# Mutating a minibinder against a Sphingorhabdus CcdB family protein

The binder covered a largely hydrophobic surface on a CcdB family protein from Sphingorhabdus sp. This surface comprised several strands, their neighboring loops and the C-terminal helix, with exposed backbone groups available for hydrogen bonding.

Target sequence: MARFDIYKGANAGSLLLDIQSDLLDEFGSRVVVPLLPAEGMQSVSRLHPEFVINDEHYIMSTHLIFAIPVDRLGAKIGSLAQDDLVITSAVDKLFSGY

Starting sequence of the 94-residue minibinder: HRYIIIPLPFDEKGLYAVIIMARDEEGKLRVYVGFSVEADEDEKSFSPEEIQRFRERAERFAEERGIDARLVRVREYYIDGFNILTLTFVERSS

A model of the two together, with the target as the first chain:
Amino acid sequence: MARFDIYKGANAGSLLLDIQSDLLDEFGSRVVVPLLPAEGMQSVSRLHPEFVINDEHYIMSTHLIFAIPVDRLGAKIGSLAQDDLVITSAVDKLFSGY
Amino acid sequence: HRYIIIPLPFDEKGLYAVIIMARDEEGKLRVYVGFSVEADEDEKSFSPEEIQRFRERAERFAEERGIDARLVRVREYYIDGFNILTLTFVERSS
């Protein structure tokens, strides 16, 4: 379980992106952001970037950030660690004045 | 990174909390306090009493840390089996 890992969410077709620091692994929860299936090119922005995962398009819904218990995370399906700058920029934008 | 995420351990079943602190574009401290409560689909909202209790907990958290801030936003939403309440505080002028 590492920062920027991606998990299946409870809703069909959605994913959860782990944005919690690896230095805080001692808690029983993770801070996640939903990745929701994209319905087009609308709403892509610094706050809501788009990612392609397994040939499907997702929007990082940064404003829906929440804490989830570790035992409620679904199967790990991958990682967006290569996109760390885009992700951290989105979270920074959320809390800089959103 | 201009933000810090602080997960909070809570001993109540089904309740999880997080503090996120960042400075806004004007340099003022913003404190986001989020509460996640496990809920069934037919319980997709907080009662006014629940919102008040969580607000008081968030205000106490700020007071304990010497943060003099004003509540400027309350948001609630339901995602992935959880009711989420977030409260945003902005540091009062020094």

All structures and binding effects here were computed, and confirming them would take experiments. Each variant was compared with the parent sequence, meaning the best design up to that point.

## 1. R2H/D80E

R2H/D80E was predicted to bind more tightly and became the parent sequence. In a binder loop, Asp80 had rested against target Gly9 and Ala10, hydrogen bonding to the backbones of Ala10 and Asn11. Glu80 traded the Asn11 bond for one to target Ser14 and also reached Leu16 and Phe66. Binder position 2 only grazed the target before and after. Glutamate's extra methylene plausibly explained the gain, but neither mutation was tested alone.

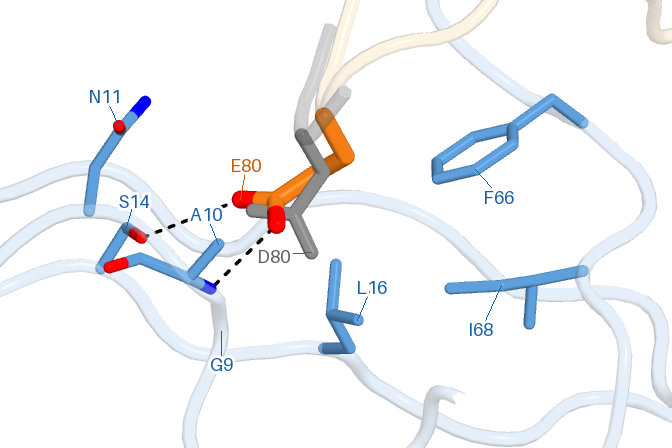
D80E, with the old side chain gray, the new one orange, and target residues including Ala10, Ser14, Leu16 and Phe66 blue. Throughout, dashed lines are the polar contacts of just the one model drawn; the description keeps to bonds found in a majority of the models.

## 2. E25D

E25D was predicted to be harmless but brought no gain, so it was not kept. The binder's loop residue Glu25 had formed a salt bridge with target Arg46, whereas the shorter Asp25 merely brushed target Ser96. That bridge apparently contributed little.

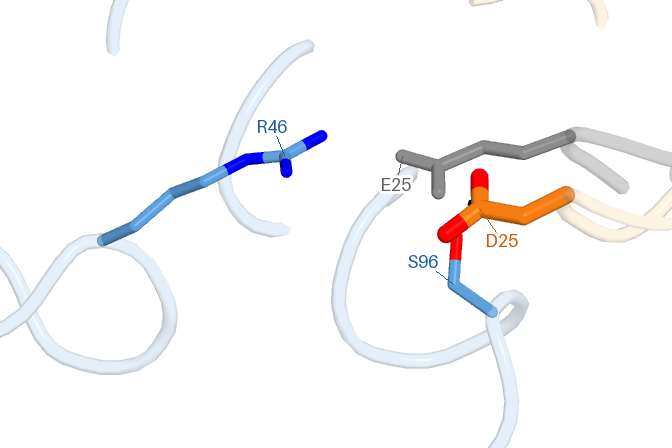
E25D with target Arg46 and Ser96.

## 3. F82D

F82D was computed to be strongly unfavorable and was discarded. On the binder's fifth strand, Phe82 had lain against target Ile68, Pro69 and Arg72. Asp82 replaced this packing with a salt bridge to Arg72, and some contacts elsewhere disappeared. The charge pair probably could not repay the loss of hydrophobic burial.

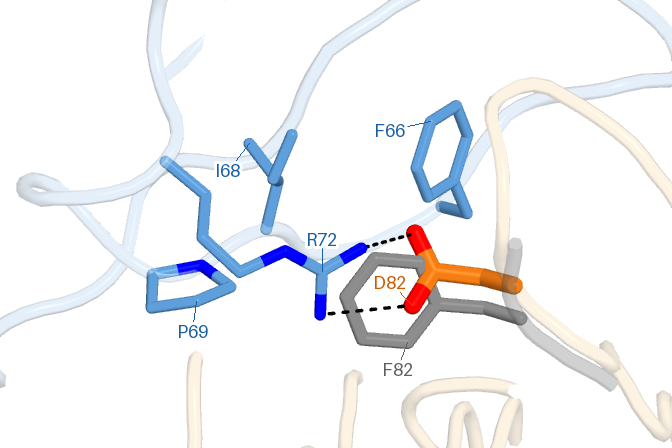
F82D beside target Ile68, Pro69 and Arg72.

## 4. R30T/S36I

The R30T/S36I variant was predicted to bind far more weakly and was dropped. On the binder's third strand, Arg30 had skimmed target Phe95, Ser96 and Gly97, while Ser36 had hydrogen bonded to the backbone of target Ala67. No reliable bound arrangement emerged, leaving the new contacts unknown. Isoleucine's bulk and lack of a hydroxyl made S36I a suspect, although R30T could have contributed.

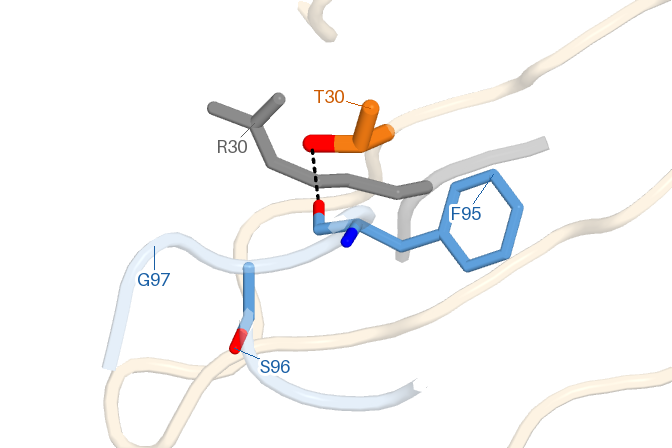
R30T near target Phe95, Ser96 and Gly97.

## 5. I20M

I20M was computed to be neutral, and the parent sequence stood. Ile20, on the binder's second strand, had contacted target Phe95. Met20 did likewise and also reached target Ile65, suggesting that either hydrophobic side chain covered this patch adequately.

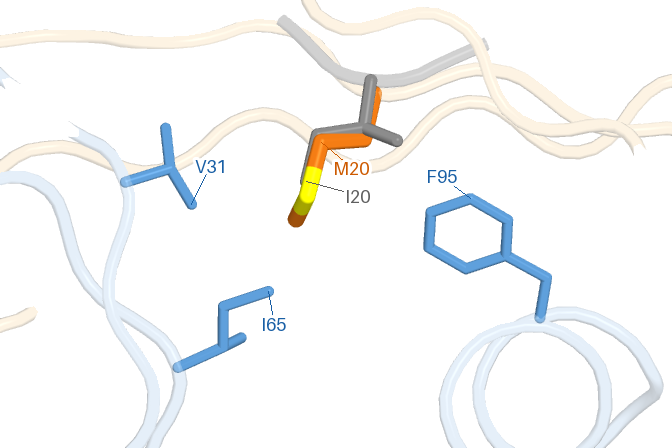
I20M with target Val31, Ile65 and Phe95.

## 6. S36M

S36M was predicted to be very harmful and was rejected. Binder Met36 pressed against target Ala67 where serine had hydrogen bonded to its backbone. Binder His1 and Val18 also lost contact with target Thr88 and Val31, respectively. The larger side chain probably deprived a backbone group of its polar partner and disturbed the wider fit.

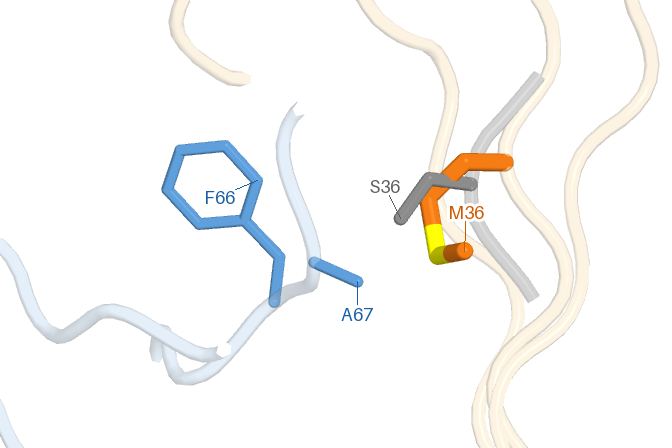
S36M next to target Phe66 and Ala67.

## 7. Y77D/E80F

Weaker binding was predicted for Y77D/E80F, which was not retained. Tyr77, on the binder's fourth strand, had contacted target Leu64 and hydrogen bonded to the backbones of His63 and Ile65. Asp77 kept only the Leu64 contact. Binder Phe80 touched more of the target than glutamate had, but gave up the bonds to target Ala10 and Ser14. Lost hydrogen bonding at either position could have been responsible.

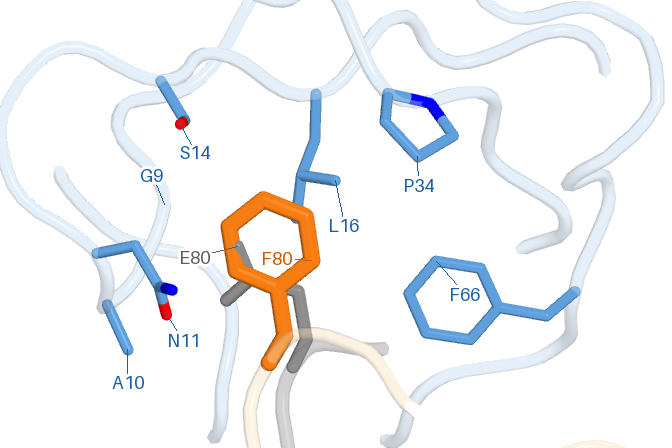
E80F among target Ala10, Ser14, Leu16, Pro34 and Phe66.

## 8. I20Y/S36M

I20Y/S36M was computed to be highly unfavorable and was set aside. Binder Ile20 and Ser36 had engaged target Phe95 and Ala67, respectively, but the variant could not be placed on the target with any certainty. Because S36M alone had already carried a large predicted penalty, the tyrosine's effect remained unclear.

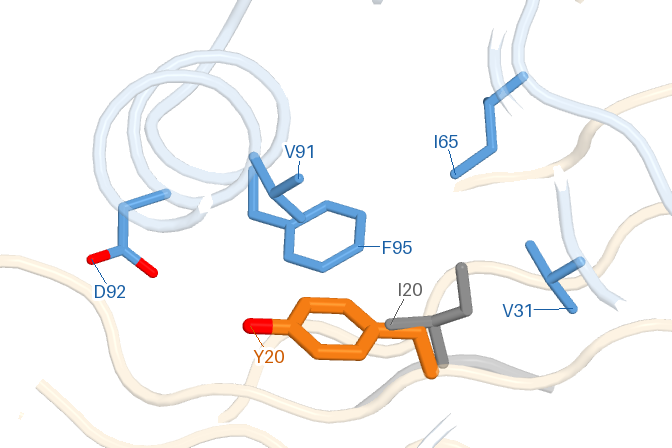
I20Y, with the variant overlaid on the earlier design's pose, near target Ile65, Val91 and Phe95.

## 9. R75L/F82L

Together, R75L/F82L were predicted to be harmless, though the pair was not adopted. On the binder's fourth strand, Arg75 had leaned on target Tyr98, while Leu75 scarcely reached target His63. Binder Leu82 preserved phenylalanine's contacts and added target Phe66, although the salt bridge from binder Glu38 to target Arg72 was lost. Set against F82D, this suggested that position 82 needed hydrophobic bulk more than an aromatic ring.

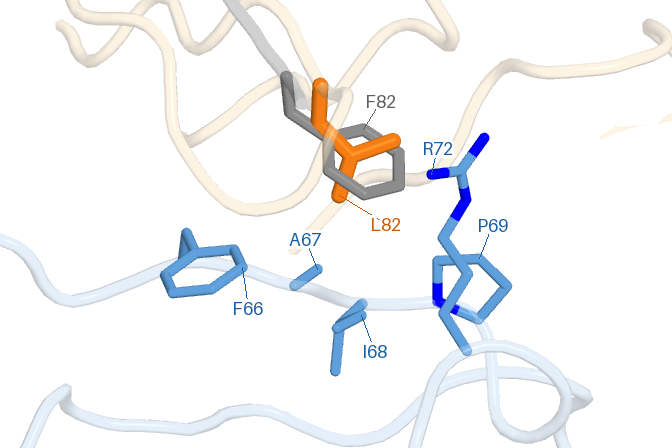
F82L with target Phe66, Ile68, Pro69 and Arg72.

## 10. R73E

The charge reversal R73E left predicted binding about the same and was not kept. Arg73, on the binder's fourth strand, had hydrogen bonded to the backbone of target Tyr98, whereas Glu73 found no lasting partner. Either that bond mattered little or new contacts compensated, such as binder Arg75 bonding to the backbone of target His63.

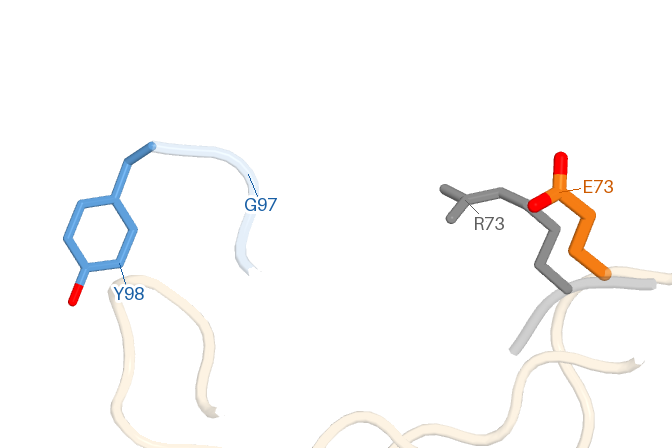
R73E near target Gly97 and Tyr98.

## 11. Y32A

Y32A was computed to be neutral, so the parent sequence stayed. On the binder's third strand, Ala32 still touched target Phe95, as tyrosine had. Binder Ile20 gained contact with target Ile65, and binder Arg30 with target Phe95. The tyrosine ring therefore seemed dispensable.

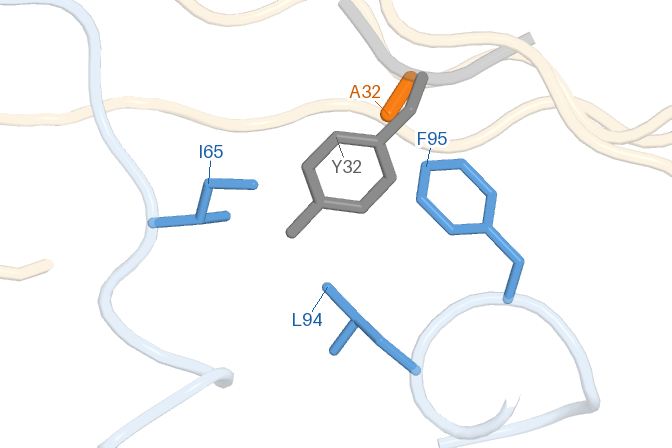
Y32A beside target Ile65, Leu94 and Phe95.

## 12. Y32L

Y32L was predicted to be helpful and joined R2H/D80E in the parent sequence. Like tyrosine, binder Leu32 sat against target Phe95, while binder Ile20 and Arg30 picked up target Ile65 and Phe95, respectively. Those additions had also appeared with alanine, so the contacts alone did not explain the gain. Leucine may have filled the space better than either the small methyl group or the large phenol.

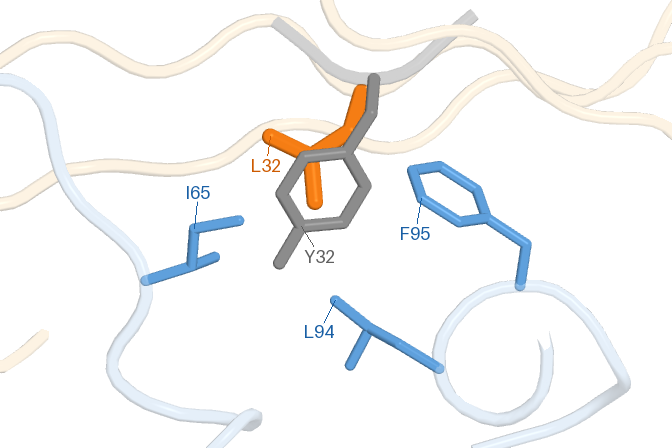
Y32L with target Ile65, Leu94 and Phe95.

## 13. E25D

Tried on the new parent sequence, E25D was again predicted to be harmless and again left out. Binder Glu25 now rested against target Ser96, and Asp25 added hydrogen bonds to that residue. Such bonds in a loop may have offered little advantage over bonds to water.

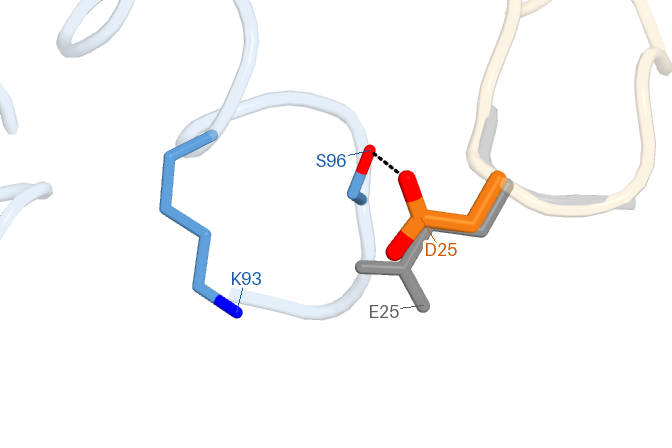
E25D near target Lys93 and Ser96.

## 14. R75Y/E80Y

R75Y/E80Y was predicted to bind much more weakly and was discarded. Binder position 75 made only glancing contacts with either side chain. Binder Tyr80 kept the hydrogen bond to target Ser14 and gained a backbone-mediated one to Arg72, but lost both packing and bonding with target Ala10. Both variants with an aromatic residue 80 thus lacked the Ala10 bond, hinting at a poor fit, though each carried a second mutation.

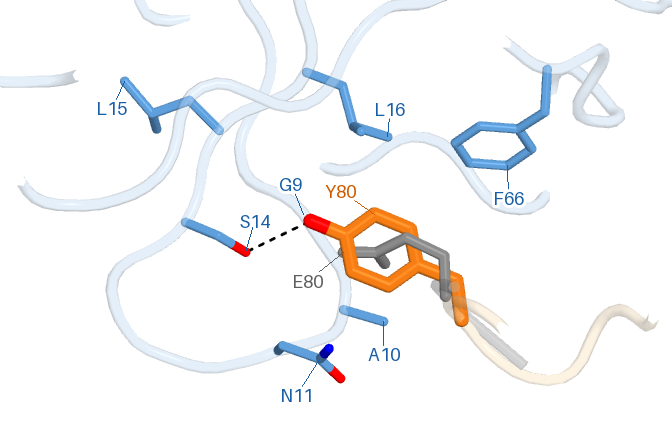
E80Y among target Gly9, Ala10, Ser14, Leu16 and Phe66.

## 15. V18Y/I79V

Little net change was computed for V18Y/I79V, and it was not carried forward. On the binder's second strand, Tyr18 retained valine's contacts with target Val31 and Ala67, adding Phe66 and a hydrogen bond to the Ile65 backbone. On the fourth strand, shortening binder Ile79 preserved contact with target Phe66 but lost Pro34. A gain and a loss may have canceled, or both effects may have been small.

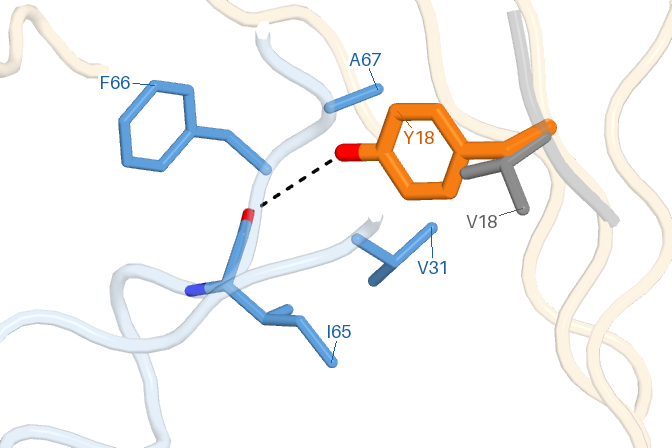
V18Y with target Val31, Ile65, Phe66 and Ala67.

## 16. Y16E

Y16E was predicted to be harmless, without displacing the parent sequence. On the binder's second strand, Glu16 maintained tyrosine's contact with target Pro69 and hydrogen bonded to target Ser29. The site seemed to tolerate charge, perhaps because the carboxylate found a polar partner.

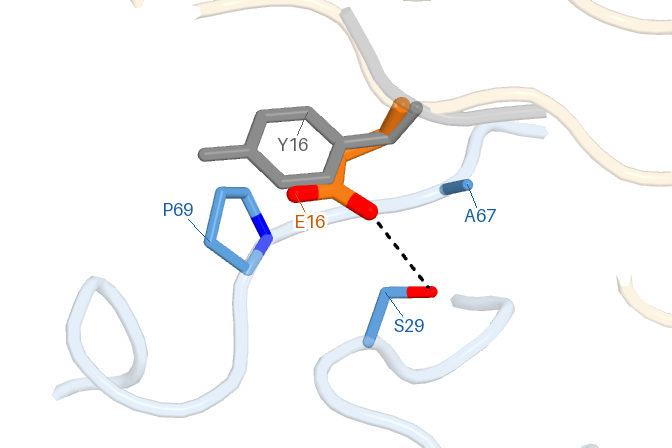
Y16E beside target Ser29, Ala67 and Pro69.

## The final design and what the target wants

The best design carried R2H/Y32L/D80E. It was predicted to bind far more tightly than the starting sequence, with a confidently modelled interface.

Final sequence: HHYIIIPLPFDEKGLYAVIIMARDEEGKLRVLVGFSVEADEDEKSFSPEEIQRFRERAERFAEERGIDARLVRVREYYIEGFNILTLTFVERSS

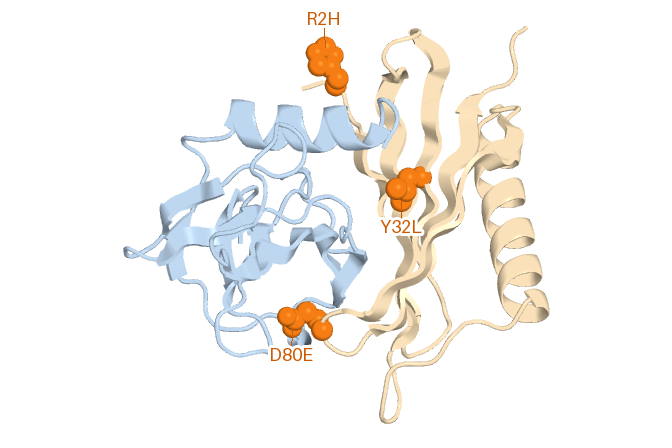
The whole final complex, with the target pale blue, the binder pale orange and side chains that differ from the start as orange spheres.

The predictions favored hydrophobic side chains over the target's nonpolar patches. Against target Phe95, leucine was the best residue tried at binder position 32, with isoleucine or methionine serving at 20. Target Ile68 and Pro69 suited phenylalanine, or probably leucine, at binder position 82, whereas aspartate was very costly despite its salt bridge.

They also favored well-fitted polar partners for the target's backbone. These were a small serine at binder position 36 for target Ala67 and, judging from paired mutations, glutamate at 80 for target Ala10 and possibly tyrosine at 77 for target Ile65. Binder positions 16, 25 and 73 tolerated the acidic replacements tried.

The changes to avoid, by these estimates, were bulky nonpolar residues at binder position 36, aspartate at 82 and, less certainly, aromatics at 80 or aspartate at 77.